The antibody Fv covers a largely helical surface of a bacterial glutathione transferase, formed mostly by the C-terminal stretch of the sequence shown. Glutamine, asparagine and charged side chains lie there among exposed hydrophobic residues, some contributed by earlier parts of the chain. All structures and changes in binding described here come from prediction, not from measurement.

The target sequence is: FYRVQREYLEELYPDTAIYPKDIQARARARQIQAWLRSDLVALRTERPTDVIFIQPKSTPLSEEGKKAAEKLFFVAEKLLASDAEFLFGSWSIVDAELALMLQRLIQNGDAVSERLKNYALQQWQRPSVQKWLALRHK

The starting Fv is: VH: EVQLVESGGGLVQPGRSLRLSCAASGFTFRLIPMHWVRQAPGKGLEWVSGIKYNGDNTDYADSVKGRFTISRDNAKNSLYLQMNSLRAEDTALYYCAKTFDISPSPEDRGEYWGQGTLVTVSS VL: DIQMTQSPSSLSASVGDRVTITCRASQSIDDYLNWFQHKPGKAPKLLIYGADALQSGVPSRFSGSGSGTDFTLTISSLQPEDFATYYCQQWPYNLRWTFGQGTKLEIK

In silico complex, binder last:
């Protein structure tokens, strides 16, 4: 008995459609993906996806939350150097996942650089991301 | 509920100016790109201008470039269109539109338009 | 610049008919295509976003398909309230929007 469908883009599209085609780029994409799923625990706890789908949190980030956010910003800025539109030259699922992590802060009104804010908000305009977001909160 | 209410339309002579306003509510206006679209009598829809969430990037249709200026005030949840050097061909119903965003309610998601404000440019 | 060409420019059909309207982009736009219904005196109403996703509150008789350059809006069983002009719209991740010229649908 399942009332909730898996809502990951991976379940909506085959791997060849949502990952970089280059083998080295795909391996790096999976590294970033694994990092986003396993690190930044304080940020994930204090800014859950409820911020995006339900309402902002009024509680300021703890020191652990701030450190996690700073780590996210540092890594994202390096990955998106030179005003890159996407992590790997064209859109991939990892762009959606990085954007979602940033959106936990942006939608809450926490401080985020204009560079990262612009990147994350641009991903929201992609139809595949909008279709995925529509499924997550039926 | 997403609401977009345009105002500032009216009858104006060629060469004069008008400023249109759009009051927005029901979404996080400060994070959403906004657009103006118009429809001249007997014609189809024509995109006029767009502006990014923070106002630092704008774009215009060739037919209005250099004459129209889009702007926004995120503190007031308001979008504006300053229309200078108006011409008869600018006569149209002007719509304010928001692009897609996330909403807790499925019926509030997606692209929404206001009812429009009429601009008539005539001698 | 991308040009969007709709076909046909107008058509008449009876209640219950299956109607198809096509939209062709001058270059690939992936699935960045919306379909709108526009009735005189009303705000344009989004029907389909991302080529094939049904907007909330839109009847299931409306469907969309296509990707790249060729897109189709289908009404499976035409109703009297479907009399309107239908537009396709290209919405890039940058700021510029482009509309097709419209298709007037008249109910016999």
């Amino acid at each position: 008995f399942y009332r909730v469908q898996r809502e990951y883009l991976e379940e909506l599209y085959p791997d060849t459609a949502i990952y970089p085609k280059d083998i080295q780029a795909r391996a790096r994409a999976r590294q970033i993906q694994a990092w986003l799923r396993s690190d930044l625990v304080a940020l994930r706890t204090e800014r859950p996806t409820d911020v995006i789908f339900i309402q902002p949190k009024s509680t300021p980030l703890s020191e652990e939350g701030k450190k996690a956010a700073e780590k996210l910003f540092f890594v994202a800025e390096k990955l998106l150097a030179s005003d890159a539109e996407f992590l790997f030259g064209s859109w991939s699922i990892v762009d959606a996942e990085l954007a979602l992590m940033l959106q936990r802060l942006i939608q809450n009104g926490d401080a985020v650089s204009e560079r990262l804010k612009n990147y994350a908000l641009q991903q929201w305009q992609r139809p595949s991301v909008q279709k995925w977001l529509a499924l997550r909160h039926k | 509920e997403v609401q977009l209410v345009e105002s500032g339309g009216g009858l104006v002579q060629p060469g004069r100016s008008l400023r249109l306003s759009c009051a927005a509510s029901g979404f996080t206006f400060r994070l959403i790109p906004m657009h103006w679209v118009r429809q001249a009598p007997g014609k189809g829809l024509e995109w006029v201008s767009g502006i990014k969430y923070n106002g630092d990037n704008t774009d215009y249709a060739d037919s209005v470039k250099g004459r129209f200026t889009i702007s926004r005030d995120n503190a007031k949840n308001s979008l504006y269109l300053q229309m200078n050097s108006l011409r008869a061909e600018d006569t149209a119903l002007y719509y304010c539109a928001k692009t897609f965003d996330i909403s807790p309610s499925p019926e509030d998601r997606g692209e929404y338009w206001g009812q429009g404000t009429l601009v008539t440019v005539s001698s | 610049d991308i040009q969007m060409t709709q076909s046909p420019s107008s058509l008449s059909a009876s209640v219950g008919d299956r109607v198809t309207i096509t939209c062709r982009a001058s270059q690939s736009i992936d699935d960045y295509l919306n379909w709108f219904q526009h009735k005189p005196g009303k705000a344009p109403k989004l029907l389909i976003y991302g080529a094939d996703a049904l907007q909330s509150g839109v009847p299931s008789r409306f469907s969309g398909s296509g990707s790249g350059t060729d897109f189709t809006l289908t009404i499976s069983s035409l109703q009297p309230e479907d009399f309107a002009t239908y537009y396709c719209q290209q919405w890039p991740y940058n700021l510029r929007w482009t509309f097709g010229q419209g298709t007037k649908l008249e109910i016999k």

Residues are numbered sequentially along each chain, without an antibody numbering scheme. In the starting model, CDR-H1 and CDR-H2 lie over target Glu114, Asn118 and Leu121, while CDR-H3 reaches a hydrophobic patch around target Phe53 and Leu133. The light chain covers the region around target Pro127 and Lys131. Each design is made from, and compared with, the current lead, which is initially the starting Fv.

Light-chain Tyr32Leu is predicted to be severely damaging. The original CDR-L1 tyrosine forms a hydrogen bond with target Arg126 and rests against both that residue and Pro127. The leucine variant cannot be placed reliably on the target, so its contacts are unknown. An aromatic ring offers proline a broad, flat face, which a branched aliphatic side chain may reproduce poorly.

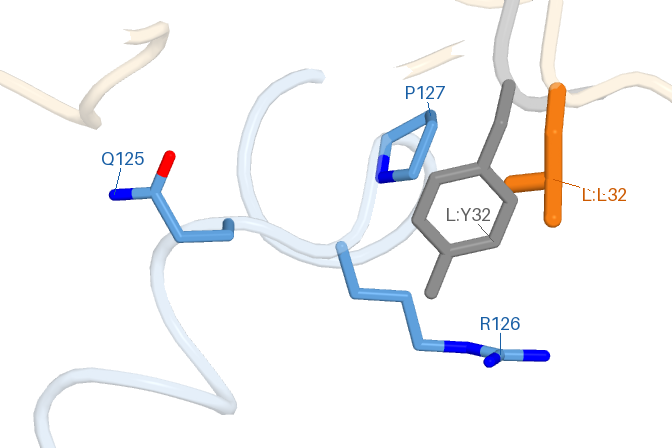
Light-chain Tyr32Leu is overlaid on the earlier pose beside target Gln125, Arg126 and Pro127, with the old side chain in gray, the new one in orange and target residues in blue. Here and below, any dashes link polar atoms that lie close in one sampled model; the discussion ignores those that don't recur across predictions.

Heavy-chain Arg109Phe, in CDR-H3, is expected to reduce affinity greatly. The arginine lies against target His137, whereas the variant yields no dependable model of the complex. Although phenylalanine can stack with histidine, this position may need the reach and flexibility of a long polar side chain.

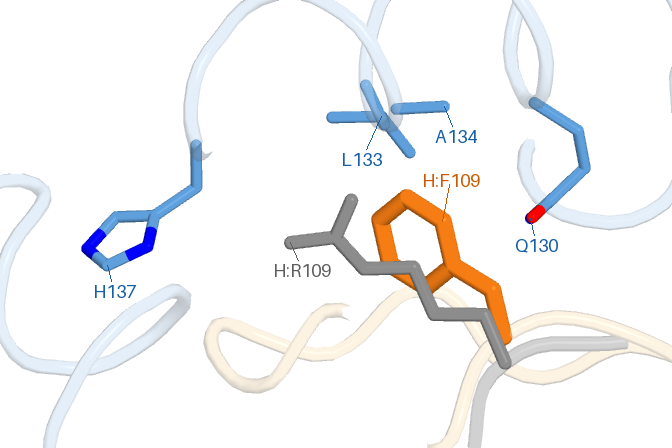
Heavy-chain Arg109Phe is superimposed on the earlier pose near target Gln130, Leu133, Ala134 and His137.

The design with heavy-chain Asn54His is predicted to bind much more weakly. In the current lead, this CDR-H2 asparagine donates a hydrogen bond to target Glu114. Histidine could do so in principle, but the variant's binding mode is uncertain, and its ring may fit poorly where a compact amide sits.

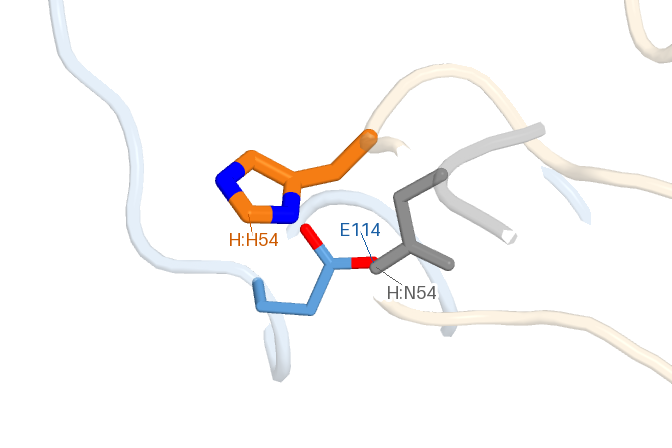
Heavy-chain Asn54His is shown with target Glu114.

Light-chain Ala53Glu is expected to reduce affinity sharply. The CDR-L2 alanine touches target Lys131, and no trustworthy arrangement emerges for the glutamate. An acid beside a lysine looks attractive, but this lysine already forms salt bridges with light-chain Asp31 and Asp52. Another carboxylate probably crowds the site and repels its acidic neighbors.

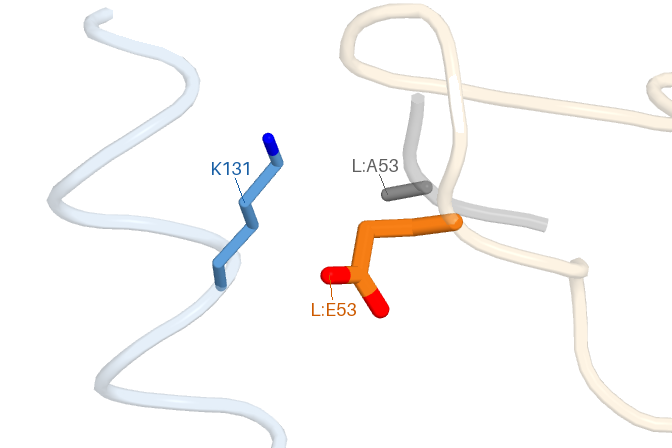
Light-chain Ala53Glu is shown beside target Lys131.

Heavy-chain Leu31Ile, in CDR-H1, is predicted to be highly damaging. Leucine nestles against target Ile106, Gln107 and Leu121, while the isoleucine design has no well-defined position on the target. Because the two side chains are isomers, the result suggests a requirement for shape, with branching next to the backbone perhaps disturbing the fit or the loop.

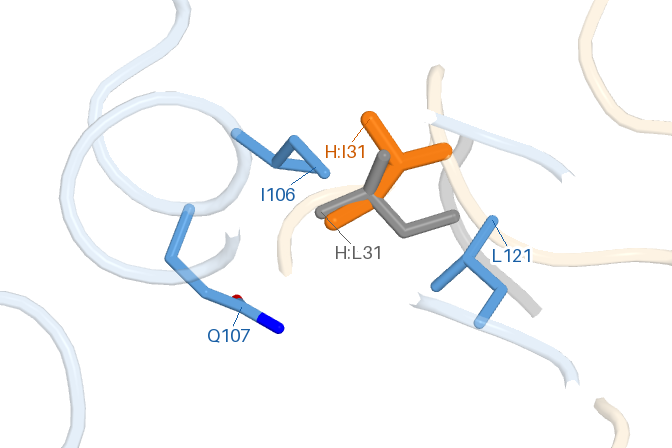
Heavy-chain Leu31Ile appears with target Ile106, Gln107 and Leu121.

With heavy-chain Lys52Leu, the Fv is predicted to bind far more weakly. The CDR-H2 lysine donates a hydrogen bond to target Asn118, which a leucine side chain cannot do. The variant's contacts are unresolved, but a plausible cost is the placement of a hydrocarbon against a polar part of the helix.

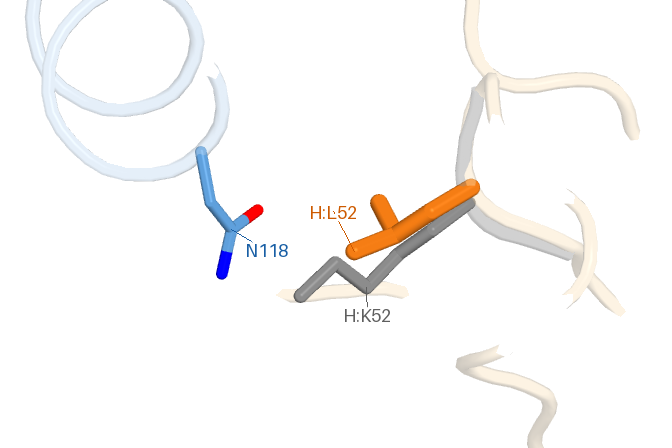
Heavy-chain Lys52Leu is shown next to target Asn118.

Heavy-chain Ile102Glu + light-chain Tyr32Met is expected to reduce affinity substantially. The CDR-H3 isoleucine occupies the patch formed by target Ile52, Phe53, Trp124 and Leu133, and the tyrosine engages target Arg126 and Pro127. No credible complex is obtained after the change. Burying a charge among hydrophobic residues and removing an aromatic ring could each be costly, and their effects cannot be separated here.

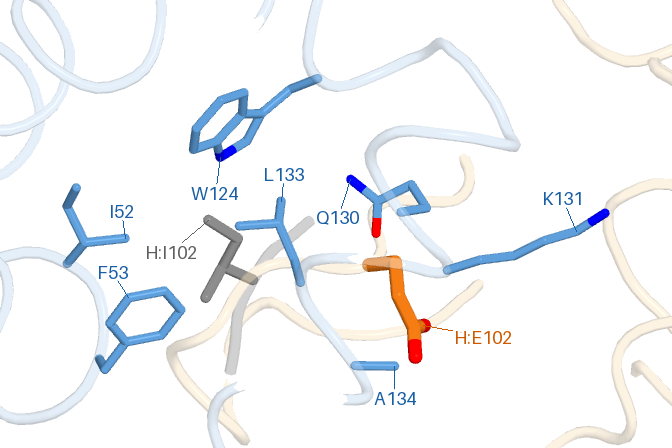
Heavy-chain Ile102Glu is overlaid on the earlier pose among target residues including Ile52, Phe53, Trp124 and Leu133.

Heavy-chain Leu31Gln is predicted to be strongly damaging. The leucine's contacts with target Ile106, Gln107 and Leu121 give way to a model too uncertain to interpret. An amide is presumably a poor partner for this mostly nonpolar spot. Together with the isoleucine result, this suggests that both hydrophobicity and shape matter.

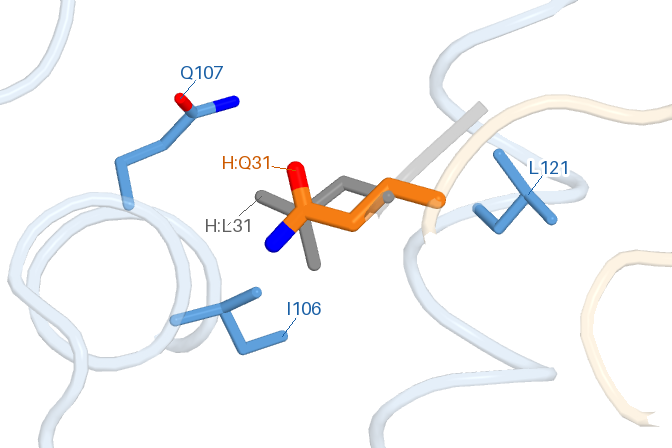
Heavy-chain Leu31Gln is drawn with target Ile106, Gln107 and Leu121.

The combination heavy-chain Tyr53Glu + light-chain Asp52Glu is predicted to bind much more weakly. The CDR-H2 tyrosine hydrogen-bonds to target Glu114 and covers Lys117, Asn118 and Leu121, while the aspartate pairs with target Lys131. The variant cannot be positioned with confidence. The heavy-chain glutamate gives up the ring and may repel target Glu114, and the longer light-chain acid may misalign the salt bridge, so either could be responsible.

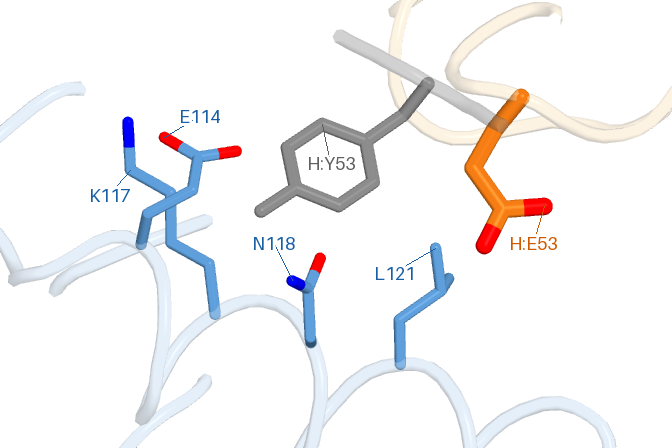
Heavy-chain Tyr53Glu is shown with target Glu114, Lys117, Asn118 and Leu121.

Heavy-chain Tyr53Trp is predicted to be advantageous, and this design becomes the current lead. Tryptophan hydrogen-bonds to target Asn118 in place of Glu114, and its packing moves along the helix to cover Asn118, Leu121 and Gln122. The indole seems to suit this mixed surface by combining a broad nonpolar face with a hydrogen-bond donor.

The rest of the interface adjusts as well. Heavy-chain Lys52 gains a hydrogen bond to target Gln122, heavy-chain Pro33 meets target Gln125, and light-chain Tyr93 meets target Phe86. In exchange, heavy-chain Phe100 loses its backbone hydrogen bond to target Gln125, and heavy-chain Ile102 no longer contacts target Ile52.

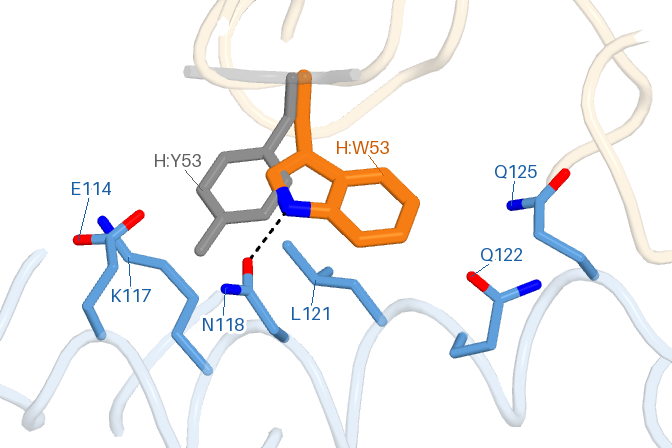
Heavy-chain Tyr53Trp is shown with target Glu114, Lys117, Asn118, Leu121, Gln122 and Gln125.

Heavy-chain Arg109Tyr + light-chain Tyr32Pro is expected to reduce affinity greatly. In the current lead the arginine only grazes target Ala134 and His137, while the light-chain tyrosine retains its contacts with target Arg126 and Pro127. The new contacts cannot be assigned. Proline may distort CDR-L1, and tyrosine introduces a ring where phenylalanine fared poorly, but neither substitution is tested alone.

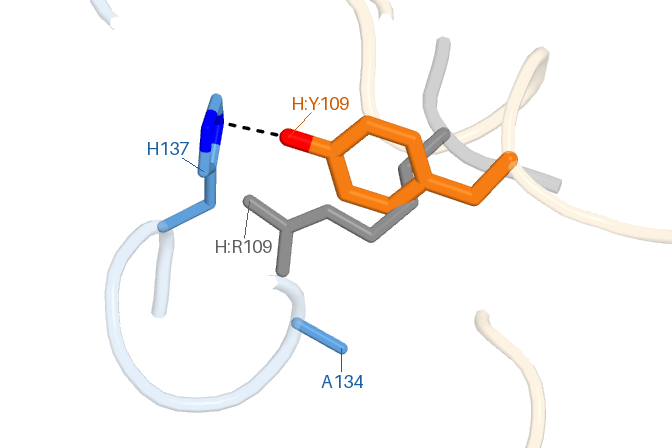
Heavy-chain Arg109Tyr appears beside target Ala134 and His137.

Heavy-chain Thr99Gly is predicted to be tolerated, with binding about unchanged, and is not carried forward. The CDR-H3 threonine hydrogen-bonds to target Gln125, whereas glycine makes no persistent contact. Hydrogen bonds from heavy-chain Asn54 to target Glu114 and from light-chain Tyr93 to target Glu85 also disappear. These bonds may contribute little on balance, since water can satisfy the same groups.

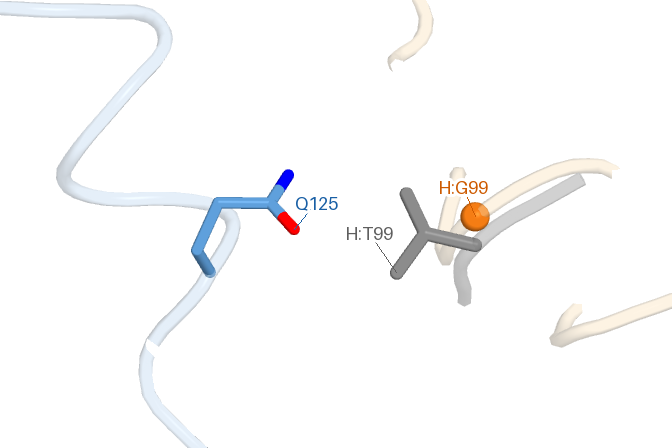
Heavy-chain Thr99Gly is drawn with target Gln125.

Heavy-chain Trp53Glu + light-chain Tyr32Val is predicted to be severely damaging. The pair removes the indole from target Asn118, Leu121 and Gln122 and the phenol from target Arg126 and Pro127, leaving no convincing bound arrangement. Loss of aromatic packing is a reasonable explanation, although the share of each site is unknown.

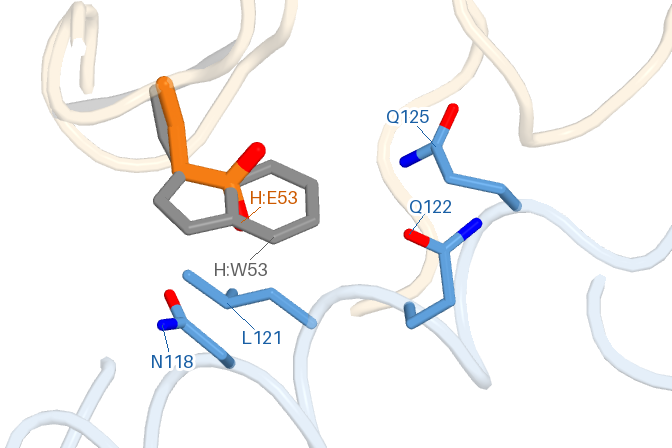
Heavy-chain Trp53Glu is superimposed on the earlier pose with target Asn118, Leu121, Gln122 and Gln125.

The design carrying heavy-chain Leu31Phe + Asn54Arg is predicted to bind far more weakly. In the current lead, the leucine sits against target Ile106, Gln107 and Leu121, and the asparagine bonds to target Glu114. The replacements appear chemically matched to those partners, yet the complex is not reliably modelled. Both are larger than the originals, so crowding at either site is possible.

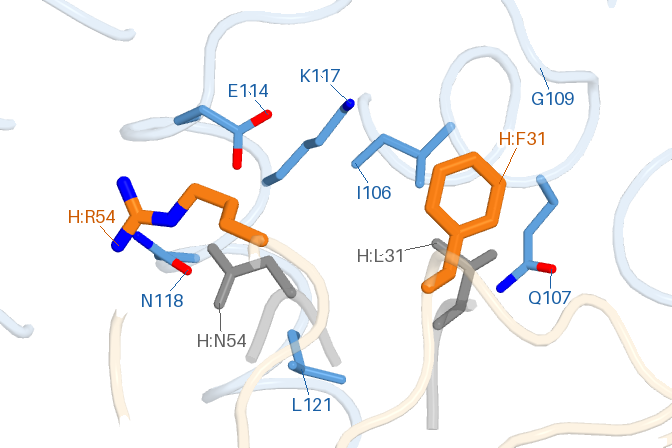
Heavy-chain Leu31Phe + Asn54Arg is shown among target residues including Ile106, Gln107, Glu114 and Leu121.

Heavy-chain Trp53Tyr + Asn54Ser is expected to reduce affinity by a wide margin. The Fv shifts on the target, and the restored tyrosine contacts only target Leu121, without the tryptophan's hold on Asn118 and Gln122. Serine merely brushes target Glu114, to which asparagine was hydrogen-bonded. Heavy-chain Leu31, Pro33 and Lys52 also lose their respective contacts with target Leu121, Gln125 and Gln122. Reversing a favorable substitution probably explains part of the loss, and the shorter serine may further loosen CDR-H2.

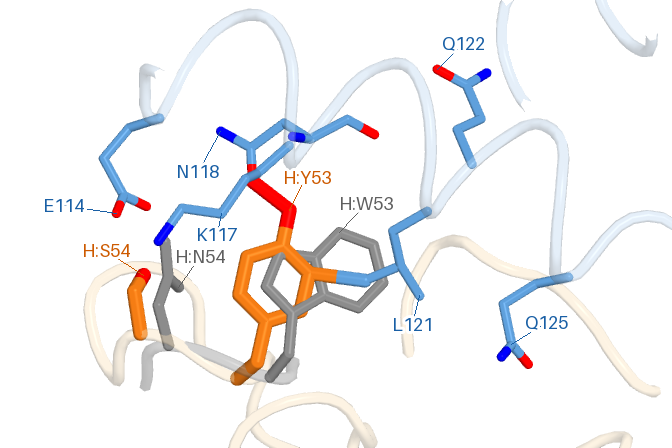
Heavy-chain Trp53Tyr + Asn54Ser is shown among target residues including Glu114, Asn118, Leu121 and Gln122.

Heavy-chain Ile102Tyr + light-chain Tyr49Phe is expected to enhance affinity, and both substitutions pass into the current lead. The new tyrosine keeps the isoleucine's packing against target Phe53 and Leu133 and extends it to His137. It also hydrogen-bonds to the backbone of target Phe53, while its own backbone bonds to target Gln130. In the light-chain framework, phenylalanine preserves the contact with target Lys131 and adds Ala134.

Elsewhere, heavy-chain Asn54 gains a hydrogen bond to target Asn118, and heavy-chain Phe100 and Pro104 settle against target Ala134 and Phe53, respectively. Heavy-chain Thr99 loses its bond to target Gln125, and light-chain Tyr32 loses both its bond and its packing with target Arg126. Fuller coverage of the hydrophobic patch may outweigh these losses, but neither substitution can be credited alone.

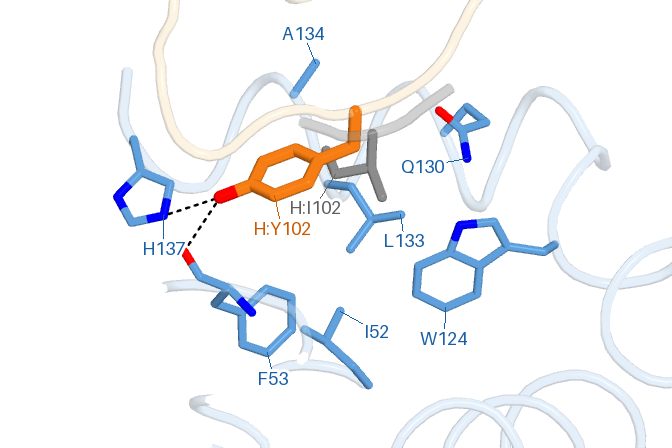
Heavy-chain Ile102Tyr appears among target residues including Phe53, Gln130, Leu133 and His137.

With heavy-chain Tyr102Arg + light-chain Phe49Leu, the Fv is predicted to bind more weakly, and the current lead is retained. Arginine still reaches the backbone of target Phe53 with a hydrogen bond and lies along Phe53, Leu133 and His137, but the bond to target Gln130 is gone. Leucine keeps target Lys131 and gives up Ala134. Light-chain Asp31 and Tyr32 gain hydrogen bonds to target Tyr13 and Arg126, respectively, and light-chain Ala53 contacts target Lys131. Packing is lost between light-chain Tyr32 and target Ser128, and between light-chain Trp91 and target Lys131. These mixed changes do not clearly explain the outcome, although one or both aromatic rings may fit better than their replacements.

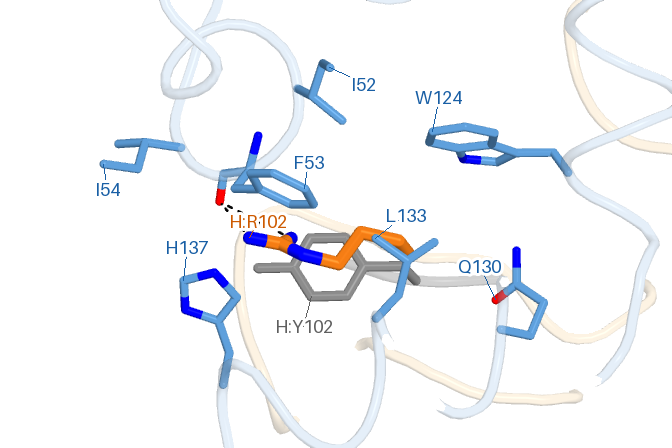
Heavy-chain Tyr102Arg appears among target residues including Phe53, Gln130, Leu133 and His137.

The best design overall carries heavy-chain Tyr53Trp + Ile102Tyr and light-chain Tyr49Phe. It is predicted to bind far more tightly than the starting Fv, and its interface is modelled with confidence.

Its sequence is: VH: EVQLVESGGGLVQPGRSLRLSCAASGFTFRLIPMHWVRQAPGKGLEWVSGIKWNGDNTDYADSVKGRFTISRDNAKNSLYLQMNSLRAEDTALYYCAKTFDYSPSPEDRGEYWGQGTLVTVSS VL: DIQMTQSPSSLSASVGDRVTITCRASQSIDDYLNWFQHKPGKAPKLLIFGADALQSGVPSRFSGSGSGTDFTLTISSLQPEDFATYYCQQWPYNLRWTFGQGTKLEIK

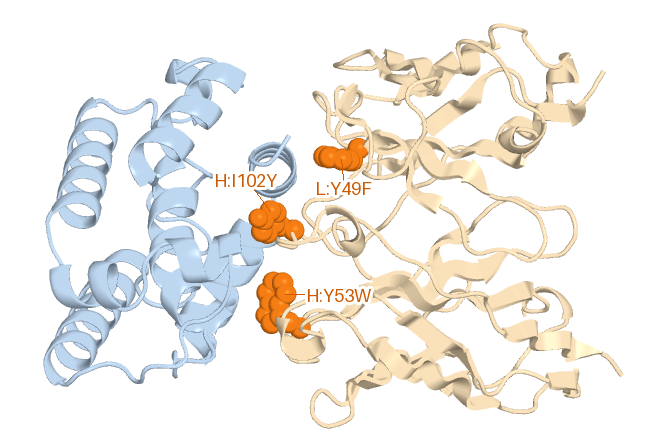
The whole final complex is shown with the target in pale blue, the Fv in pale orange and the side chains that differ from the start as orange spheres.

For this target, the predictions favor aromatic side chains that cover exposed hydrophobic residues while also offering a hydrogen bond. Tryptophan at heavy-chain position 53 does this at target Leu121 and Asn118. Tyrosine at heavy-chain position 102 does it at the patch around target Phe53 and Leu133, and is favored in combination with phenylalanine at light-chain position 49. Around these, the heavy chain fares best with leucine at position 31 for shape-matched packing, lysine at 52 and asparagine at 54 for the polar face of the helix, and a flexible arginine at 109, which in the best design bonds to the backbone of target Ala134. In the light chain, the predictions support keeping the ring of Tyr32 against target Pro127, and Asp31 and Asp52 remain paired with target Lys131.

The changes to avoid are further acid near target Lys131, an aromatic ring at heavy-chain position 109, and altered size or branching at heavy-chain positions 31 and 54. Glutamate at heavy-chain position 53 or 102 also appears unfavorable, although that evidence comes only from paired substitutions. Some individual hydrogen bonds, such as that of heavy-chain Thr99, seem dispensable, so the predictions favor preserving close, well-shaped packing over retaining every polar contact.